The target was an NAD(P)-dependent dehydrogenase of the short-subunit alcohol dehydrogenase family, from Actinomycetes.

Target sequence: MTEQEFAGRVALVTGAASGIGRASALALAAEGASVMVADLNAAGAAETVALIEAAGGLADSVEADVTDERAVAAMVAATVDRFGGLDIAHNNAGASGRSTRITETDLDNWNLIIGANLTSVFLCLREELRIMSAQGSGVIVNTASVSSRTGQATLAAYGAAKHGVSGLTKAAAMEHAGQGIRINAVAPGFTRTPMIEQEMAKNPVWATSALDAIPLGRGARPQEIADVVVWLCSRRSSFVVGQTIYSDGGVTVGRKVRAPQ

Starting nanobody sequence: ELQLVESGGGLVQAGGSLTVSCAASGDTDLIVVMGWSRQAPGKERELVAEIARSGLTYYADTVKGRFTISRDNAKNTLYLQMNSLKPEDTAMYYCAAYLPGDFEAPDRHWGQGTQVTVSG

Predicted starting complex, target first:
């Protein structure tokens, strides 16, 4: 892990206080990037910075609400001010929302979920692309979801937002490919963050039910999603443009083949 | 909207039996997993038993062999049959349900609870 694929590069990761965003920030820093760790949770963001620094990397943090237009502009400006540019962005912040049947979903809950998961990605893209267009270079990875191409009962707003992230990725990629900028998405499946691990341990039937749908028979480690982000940011994916890459253990590909009882 | 209402709690002598039930209404066709948890005074809520739509069950070690979870799909009712009750089984018993979206960010739906008190 001394290859330094991103030496001299500046990365911004949102939702980086924990989970997939933390794993992404750590993986980018391990490859030599200077990383701005953005999150609404300032303490968690500082912890991610400390982990990067303990591993010999360079990072700083910024508290940012990605649903706030002015906060997003300030976040991107702070990244450029601190590190001198912006080469890589991982727009990962989001929220799952509450499980409700569509007929019971009020407009406020709908707007909250659309705002957190779709509008926020638009706001980040707009500011990041202003910088990257002026530079003539950049790579962006948006966090989509298996819900970007499937329908999950009780997640109508979330599913609409994540389908929208895939569409927004395509449109942004078509506008900017000629400017030396690549834009893609990673679509995670069931990912075993610390919170999910605790729930699995406390609720074995729930855990078994969650895993039953996954052909690989397990959830992803956050690092496995981060590996896809790193690949999408690297030279090894230079011909990958406007794509949503499903890292889901096979859950969206087809029907799982079950062993005889 | 999904609603869960527990009943059947009460006072019972050690060694006795009691059945608590949970009537589900609203979005019951979407429930993936149902279960019972309990909370004794001053303690954290703990899982007692769970049952999936498939019939798969789980029991905590402290109740295994003494408690039986079941559901009546026609009545949308979850049951917990409690035999050989001990004073340490004294707690507020809560019904819980998971919906499909809860696999992204676990958020159980809870009832208001029913008190079980085991004396002697």
């Amino acid at each position: 892990m001394t290859e330094q694929e991103f030496a001299g590069r500046v990365a911004l990761v949102t939702g980086a206080a924990s989970g997939i965003g933390r794993a992404s920030a750590l993986a980018l820093a391990a490859e030599g990037a200077s990383v701005m760790v953005a999150d609404l949770n300032a303490a968690g963001a500082a912890e991610t910075v400390a982990l990067i620094e303990a591993a010999g990397g360079l990072a700083d943090s910024v508290e940012a609400d990605v649903t706030d237009e002015r906060a997003v502009a300030a976040m991107v400006a702070a990244t450029v001010d601190r590190f001198g540019g912006l080469d890589i962005a991982h727009n990962n912040a989001g929220a799952s929302g509450r499980s409700t049947r569509i007929t019971e979903t009020d407009l406020d809950n709908w707007n909250l979920i659309i705002g957190a998961n779709l509008t926020s990605v638009f706001l980040c893209l707009r500011e990041e692309l202003r910088i990257m267009s002026a530079q003539g270079s950049g790579v962006i990875v948006n966090t989509a979801s298996v819900s970007s191409r499937t329908g999950q009962a009780t997640l109508a707003a979330y599913g609409a937002a994540k389908h929208g992230v895939s569409g927004l990725t395509k449109a942004a990629a078509m506008e900017h490919a000629g400017q030396g900028i690549r834009i893609n998405a990673v679509a995670p499946g069931f990912t075993r963050t610390p919170m999910i691990e605790q729930e699995m341990a406390k609720n074995p039937v729930w855990a078994t039910s969650a895993l039953d749908a996954i052909p690989l028979g397990r959830g992803a480690r956050p690092q496995e999603i981060a590996d896809v982000v790193v690949w999408l940011c690297s030279r090894r994916s230079s011909f990958v443009v406007g794509q949503t890459i499903y890292s889901d253990g096979g859950v969206t590909v087809g029907r799982k083949v079950r062993a005889p009882q | 909207e999904l609603q869960l209402v527990e009943s059947g709690g009460g006072l019972v002598q050690a060694g006795g039996s009691l059945t608590v039930s949970c009537a589900a209404s609203g979005d019951t066709d979407l429930i993936v997993v149902m279960g019972w948890s309990r909370q004794a005074p001053g303690k954290e809520r703990e899982l007692v038993a769970e049952i999936a739509r498939s019939g798969l069950t789980y029991y905590a070690d402290t109740v295994k062999g003494r408690f039986t979870i079941s559901r009546d799909n026609a009545k949308n009712t979850l049951y917990l049959q409690m035999n050989s009750l001990k004073p340490e089984d004294t707690a507020m018993y809560y019904c819980a349900a998971y919906l499909p979206g809860d696999f992204e960010a676990p958020d159980r739906h809870w009832g208001q609870g029913t008190q079980v008190t085991v004396s002697g």

Every structure and every effect on binding described here came from a computational prediction, and none was measured.

## Mutant 1: A105Q

Binder A105, in the CDR3 loop, only grazed target S96. With A105Q, predicted engagement of the target stayed about the same. The longer glutamine packed against target S96 and Y158 and hydrogen-bonded to the backbone of G97, but these added contacts brought no clear benefit. The starting design remained the parent, the base for the next mutation.

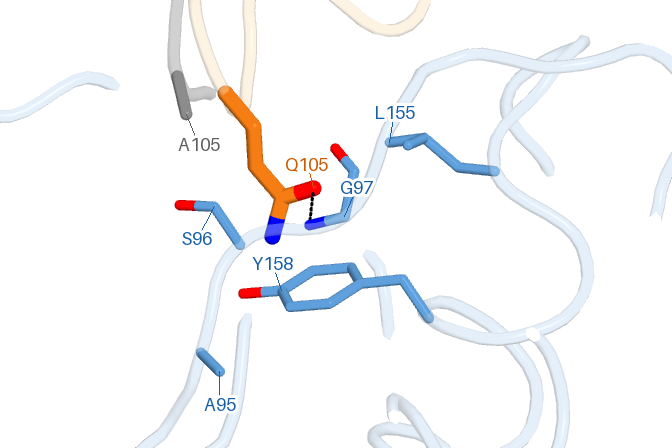
A105Q near target S96, G97 and Y158, with the old side chain gray, the new one orange and target residues blue. Each close-up shows one of several predicted models, with close polar atoms joined by dashes; the discussion ignores those that don't recur across predictions.

## Mutant 2: R108Y

Binder R108, in CDR3, formed a salt bridge with target E199 and a hydrogen bond with N203. R108Y was worth a look because it impaired predicted binding. The mutant could not be placed reliably on the target. Losing the positive charge near E199 may have been the cause, and arginine stayed.

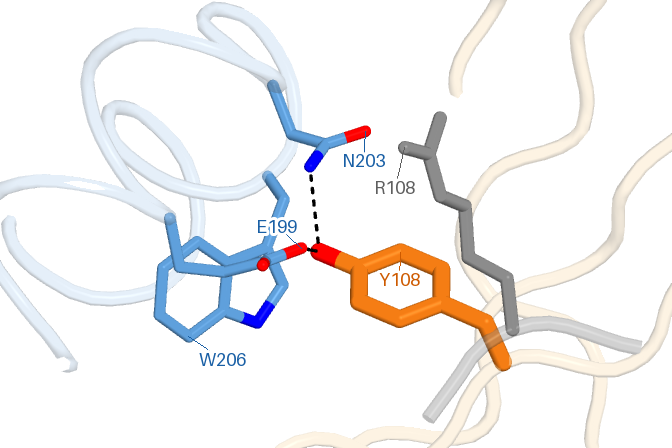
R108Y beside target E199, N203 and W206.

## Mutant 3: Y58H

Binder Y58, in CDR2, rested against target P204. Y58H counted as an upgrade to modelled binding and became the parent. Histidine kept the proline contact, while binder L30 gained packing against target A153. The smaller ring may have let the nanobody settle differently, though the local contacts did not explain the gain.

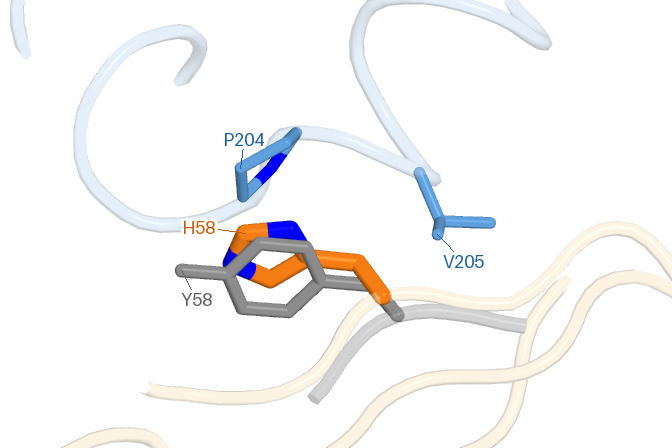
Y58H beside target P204 and V205.

## Mutant 4: Y98R

Binder Y98, in CDR3, hydrogen-bonded to target E199 and N203 and packed against both, as well as W206. Y98R gave a binder predicted to be on par with the parent, and was not kept. Arginine formed a salt bridge with E199, bonded to N203 and lay against W206. Its long stem and polar tip apparently stood in for tyrosine's ring and hydroxyl.

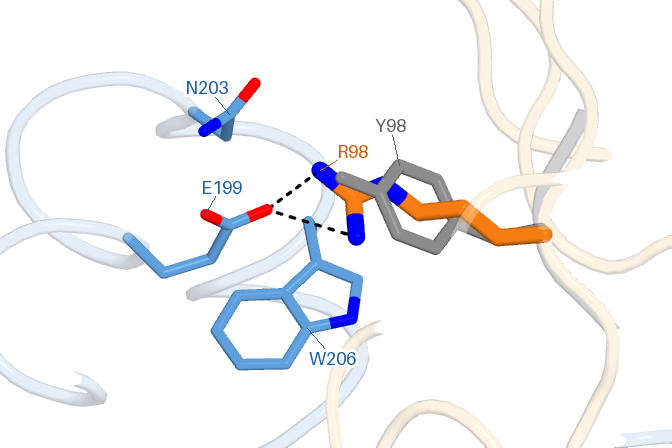
Y98R with target E199, N203 and W206.

## Mutant 5: G101N

Binder G101, in CDR3, hydrogen-bonded through its backbone to target T154. Of the parent and the G101N mutant, the better predicted binder was the parent, by a wide margin. No dependable binding arrangement emerged for the mutant. Glycine lets a backbone approach closely, and asparagine may have been too bulky here.

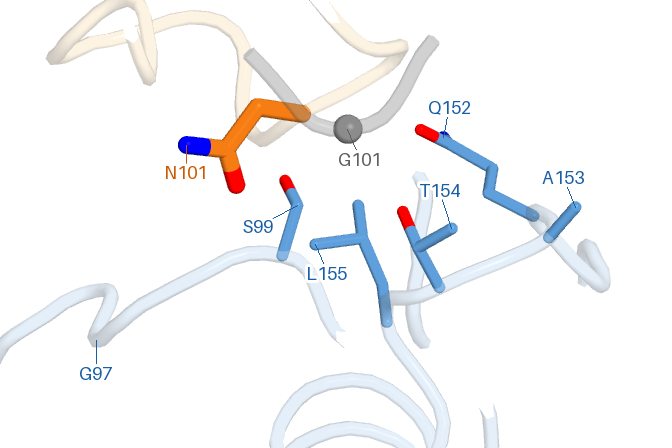
G101N near target Q152, A153, T154 and L155.

## Mutant 6: P106Y

Binder P106, in CDR3, nestled against target I196, E199 and W206. With P106Y, predicted engagement waned, so proline stayed. The mutant's placement was too uncertain to show new contacts. Proline is compact and restricts the backbone, and tyrosine may have disturbed either the fit or the loop's shape.

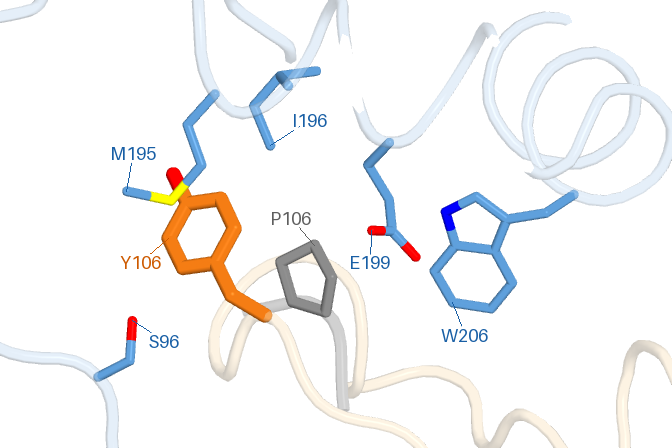
P106Y near target I196, E199 and W206.

## Mutant 7: P100E+R108K

In the parent's CDR3, P100 only brushed target Q152, A153 and T154, while R108 now just hydrogen-bonded to N203. P100E+R108K was worth a look because it greatly improved predicted binding, and both mutations were carried forward.

Binder E100 bonded through its backbone to target Q152 and packed against A153, and K108 kept the bond to target N203. Binder G101 gained a backbone-to-backbone bond with target A153, and binder E104 met target Y158. Replacing proline perhaps freed the loop to fit more closely, but neither mutation was tested alone, so the credit belonged to the pair.

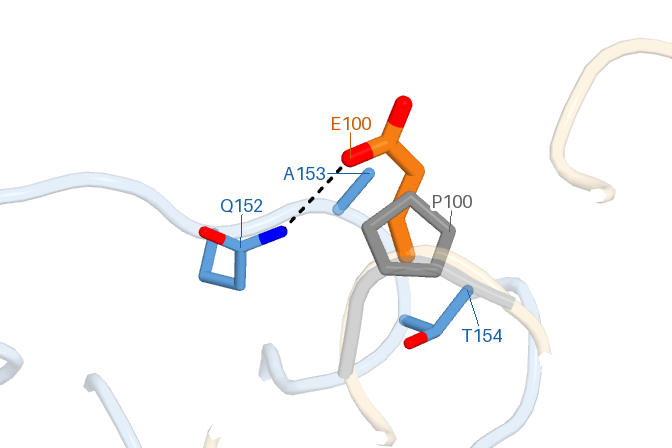
P100E beside target Q152, A153 and T154.

## Mutant 8: E50S+A52S

In CDR2, binder E50 packed against target N203 and V205 and hydrogen-bonded to the V205 backbone, while binder A52 lightly touched V205 and S209. E50S+A52S amounted to a large downgrade in predicted binding and was dropped.

Binder S50 bonded to N203 and still touched V205 but missed its backbone, and S52 remained marginal. The nanobody shifted, with its L30 losing target R101 and T154 and its L99 losing T154. Serine may have been too short at position 50, although A52S could have contributed.

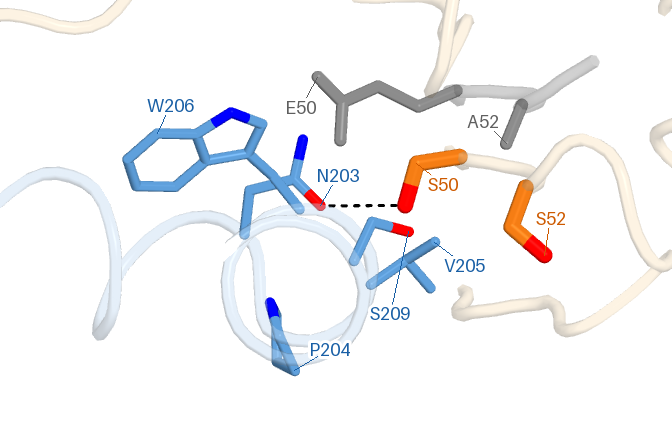
E50S+A52S near target N203, V205 and S209.

## Mutant 9: P106Y

In the updated parent, P106 still sat against target I196, E199 and W206. P106Y again gave a poorer predicted binder and was set aside. Tyrosine kept all those partners and added a hydrogen bond to E199, but binder Y98 lost its packing against E199, and binder E100 against target A153. The large ring seemingly fitted at its neighbours' expense.

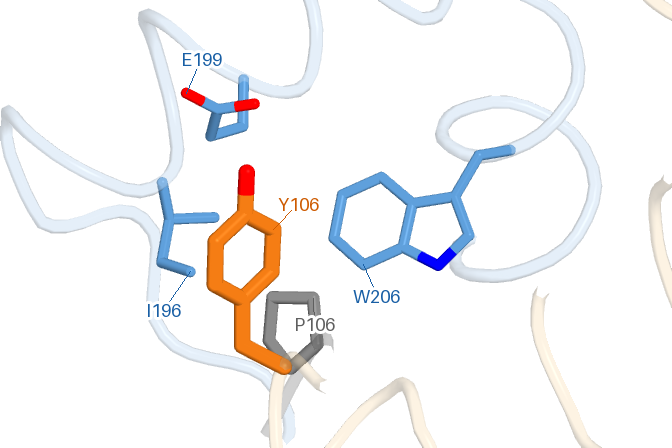
P106Y with target I196, E199 and W206.

## Mutant 10: Y98F

Y98F removed the hydroxyl from binder Y98, which bonded to target E199 and N203. Between parent and mutant, the prediction favored the parent. Phenylalanine still packed against target N203 and W206 but lost the hydrogen bonds and the E199 contact. Together with the tolerated arginine, this suggested that the position needed a hydrogen-bond donor as well as packing.

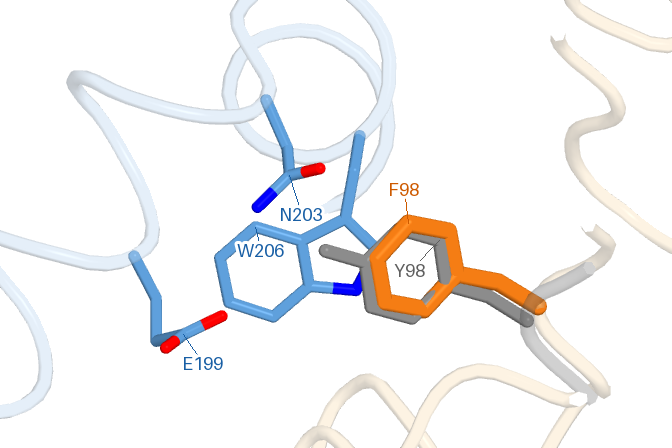
Y98F beside target E199, N203 and W206.

## Mutant 11: G101N

The backbone of binder G101 now bonded to both target A153 and T154. With G101N on this parent, computed engagement weakened, and glycine stayed. Asparagine lost both bonds and only skimmed target Q152 and L155, while binder L30, L99 and E100 each lost packing. It probably pushed the loops apart, and new polar contacts from binder D107 and K108 did not compensate.

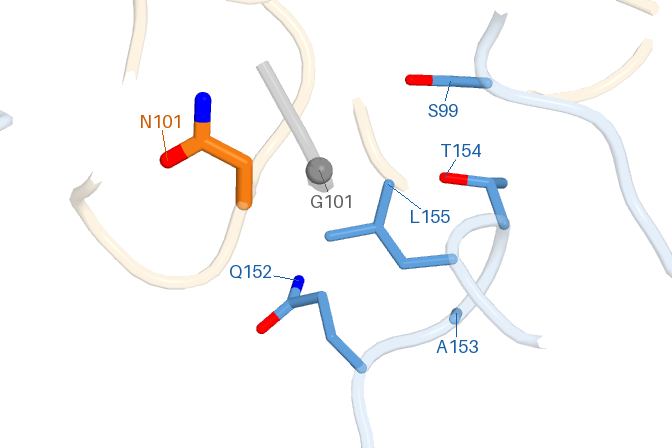
G101N with target Q152, A153, T154 and L155.

## Mutant 12: G101S

G101S placed a smaller side chain at the same binder glycine, beside target A153 and T154. It was worth a look because it hardly moved predicted binding. Serine hydrogen-bonded to T154 and packed against target L155, although the neighbouring contacts lost with asparagine were lost here too. Being small, it could apparently make useful replacements. The parent was unchanged.

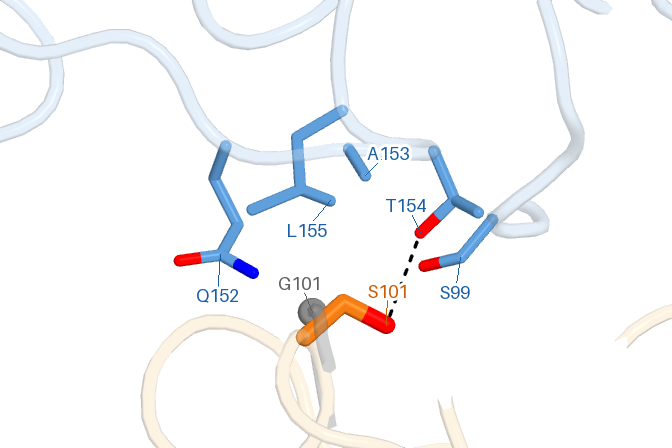
G101S near target A153, T154 and L155.

## Mutant 13: E50V

E50V removed the carboxylate of binder E50, which lay against target N203 and V205 and bonded to the V205 backbone. It proved a steep downgrade to modelled binding and was discarded. The nanobody adopted a different pose, with valine against target T208. Both serine and valine lacked the bond to V205, suggesting that glutamate's reach helped orient the binder.

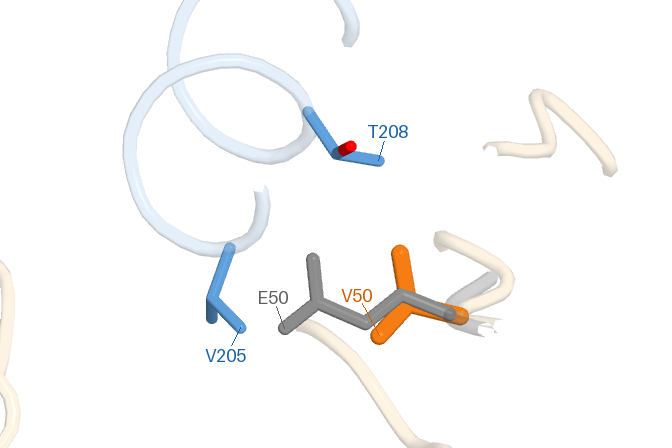
E50V near target V205 and T208, with the old binder overlaid on the new pose.

## Mutant 14: D107G

Binder D107, in CDR3, made only glancing contact with target G97, R98 and S99. D107G yielded a binder expected to be poorer than the parent, so aspartate stayed. Glycine held no consistent target contact. So small a loss hardly explained the result, but added flexibility or the missing negative charge near R98 may have mattered.

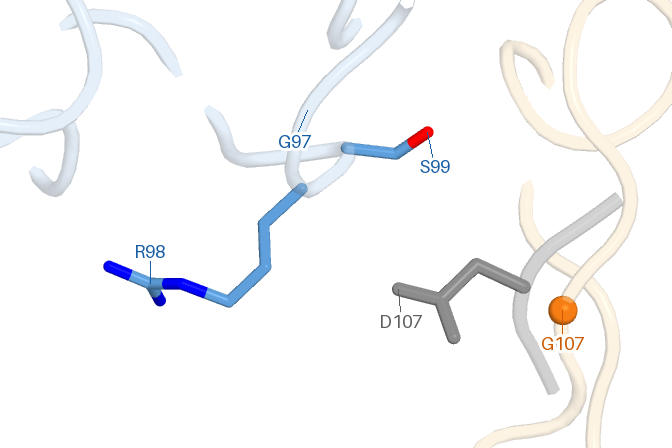
D107G beside target G97, R98 and S99.

## Mutant 15: A105Q

In this parent, A105 scarcely reached target S96 and S99. Of the parent and the A105Q mutant, the better predicted binder was the mutant, which became the new parent. Glutamine packed against target S96, L155 and Y158 and hydrogen-bonded to Y158, while binder D107 gained packing against target R98. The same mutation had been neutral in the starting design, so the intervening changes had probably positioned the loop to use it.

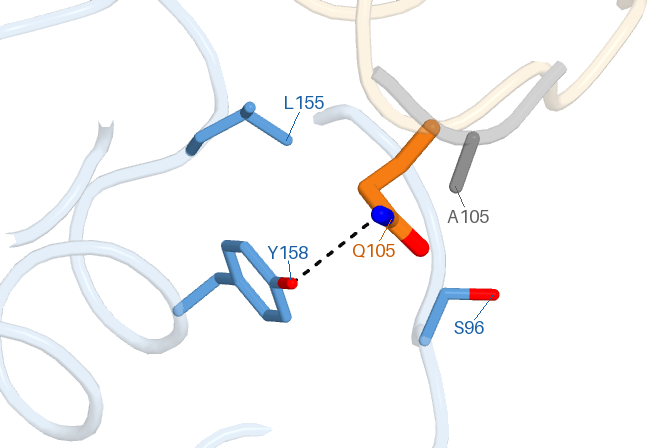
A105Q with target S96, L155 and Y158.

## Mutant 16: L99S

Binder L99, in CDR3, lay against target S99 and T154. With L99S, predicted engagement declined, and leucine stayed. The new serine found no lasting partner, binder D102 lost its backbone bond to target W206, and binder D107 lost its packing against target R98. Leucine's bulk likely helped brace the loop.

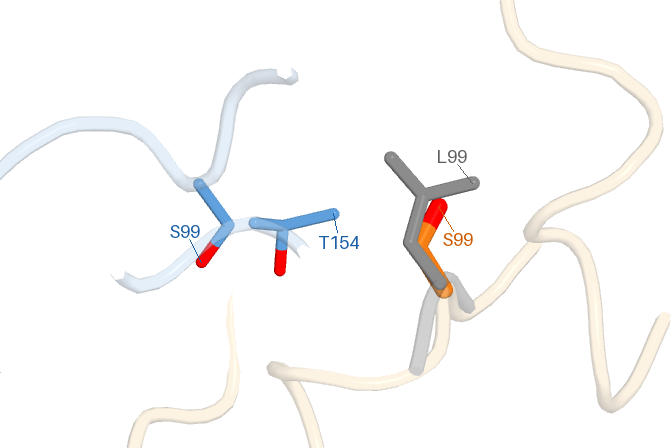
Binder L99S beside target S99 and T154.

## What the predictions favored

The best design carried Y58H+P100E+A105Q+R108K and was predicted to bind far better than the start, with a confidently modelled interface.

Final sequence: ELQLVESGGGLVQAGGSLTVSCAASGDTDLIVVMGWSRQAPGKERELVAEIARSGLTHYADTVKGRFTISRDNAKNTLYLQMNSLKPEDTAMYYCAAYLEGDFEQPDKHWGQGTQVTVSG

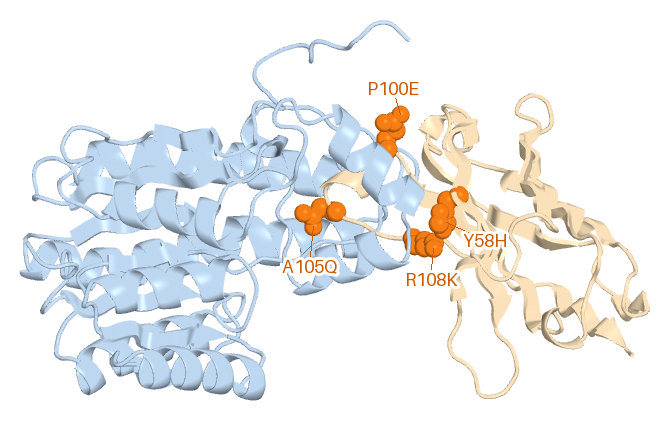
The final complex, with the target pale blue, the binder pale orange and side chains that differ from the start as orange spheres.

CDR3 carried most of the interface. Along target Q152 to Y158, the predictions favored a bulky leucine at binder position 99, glycine or a small serine at 101, and a long, polar glutamine at 105 once the other changes were present. Binder E100 and K108 were favored as a pair. Around target E199, N203 and W206, the preference was for a large hydrogen-bond donor at binder position 98, compact proline at 106 and a positive charge at 108. Aspartate suited binder position 107, near target R98.

In CDR2, the predictions favored glutamate at 50, reaching the target V205 backbone, and histidine at 58, against target P204. Binder D27 and D29 formed salt bridges with target R101, and binder F103 packed against target W206, S209 and A210, though these positions were never varied.

The binder changes to avoid, by these predictions, were shortening the side chain at 50, 99 or 107, removing the donor at 98, and placing asparagine at 101 or tyrosine at 106 or 108.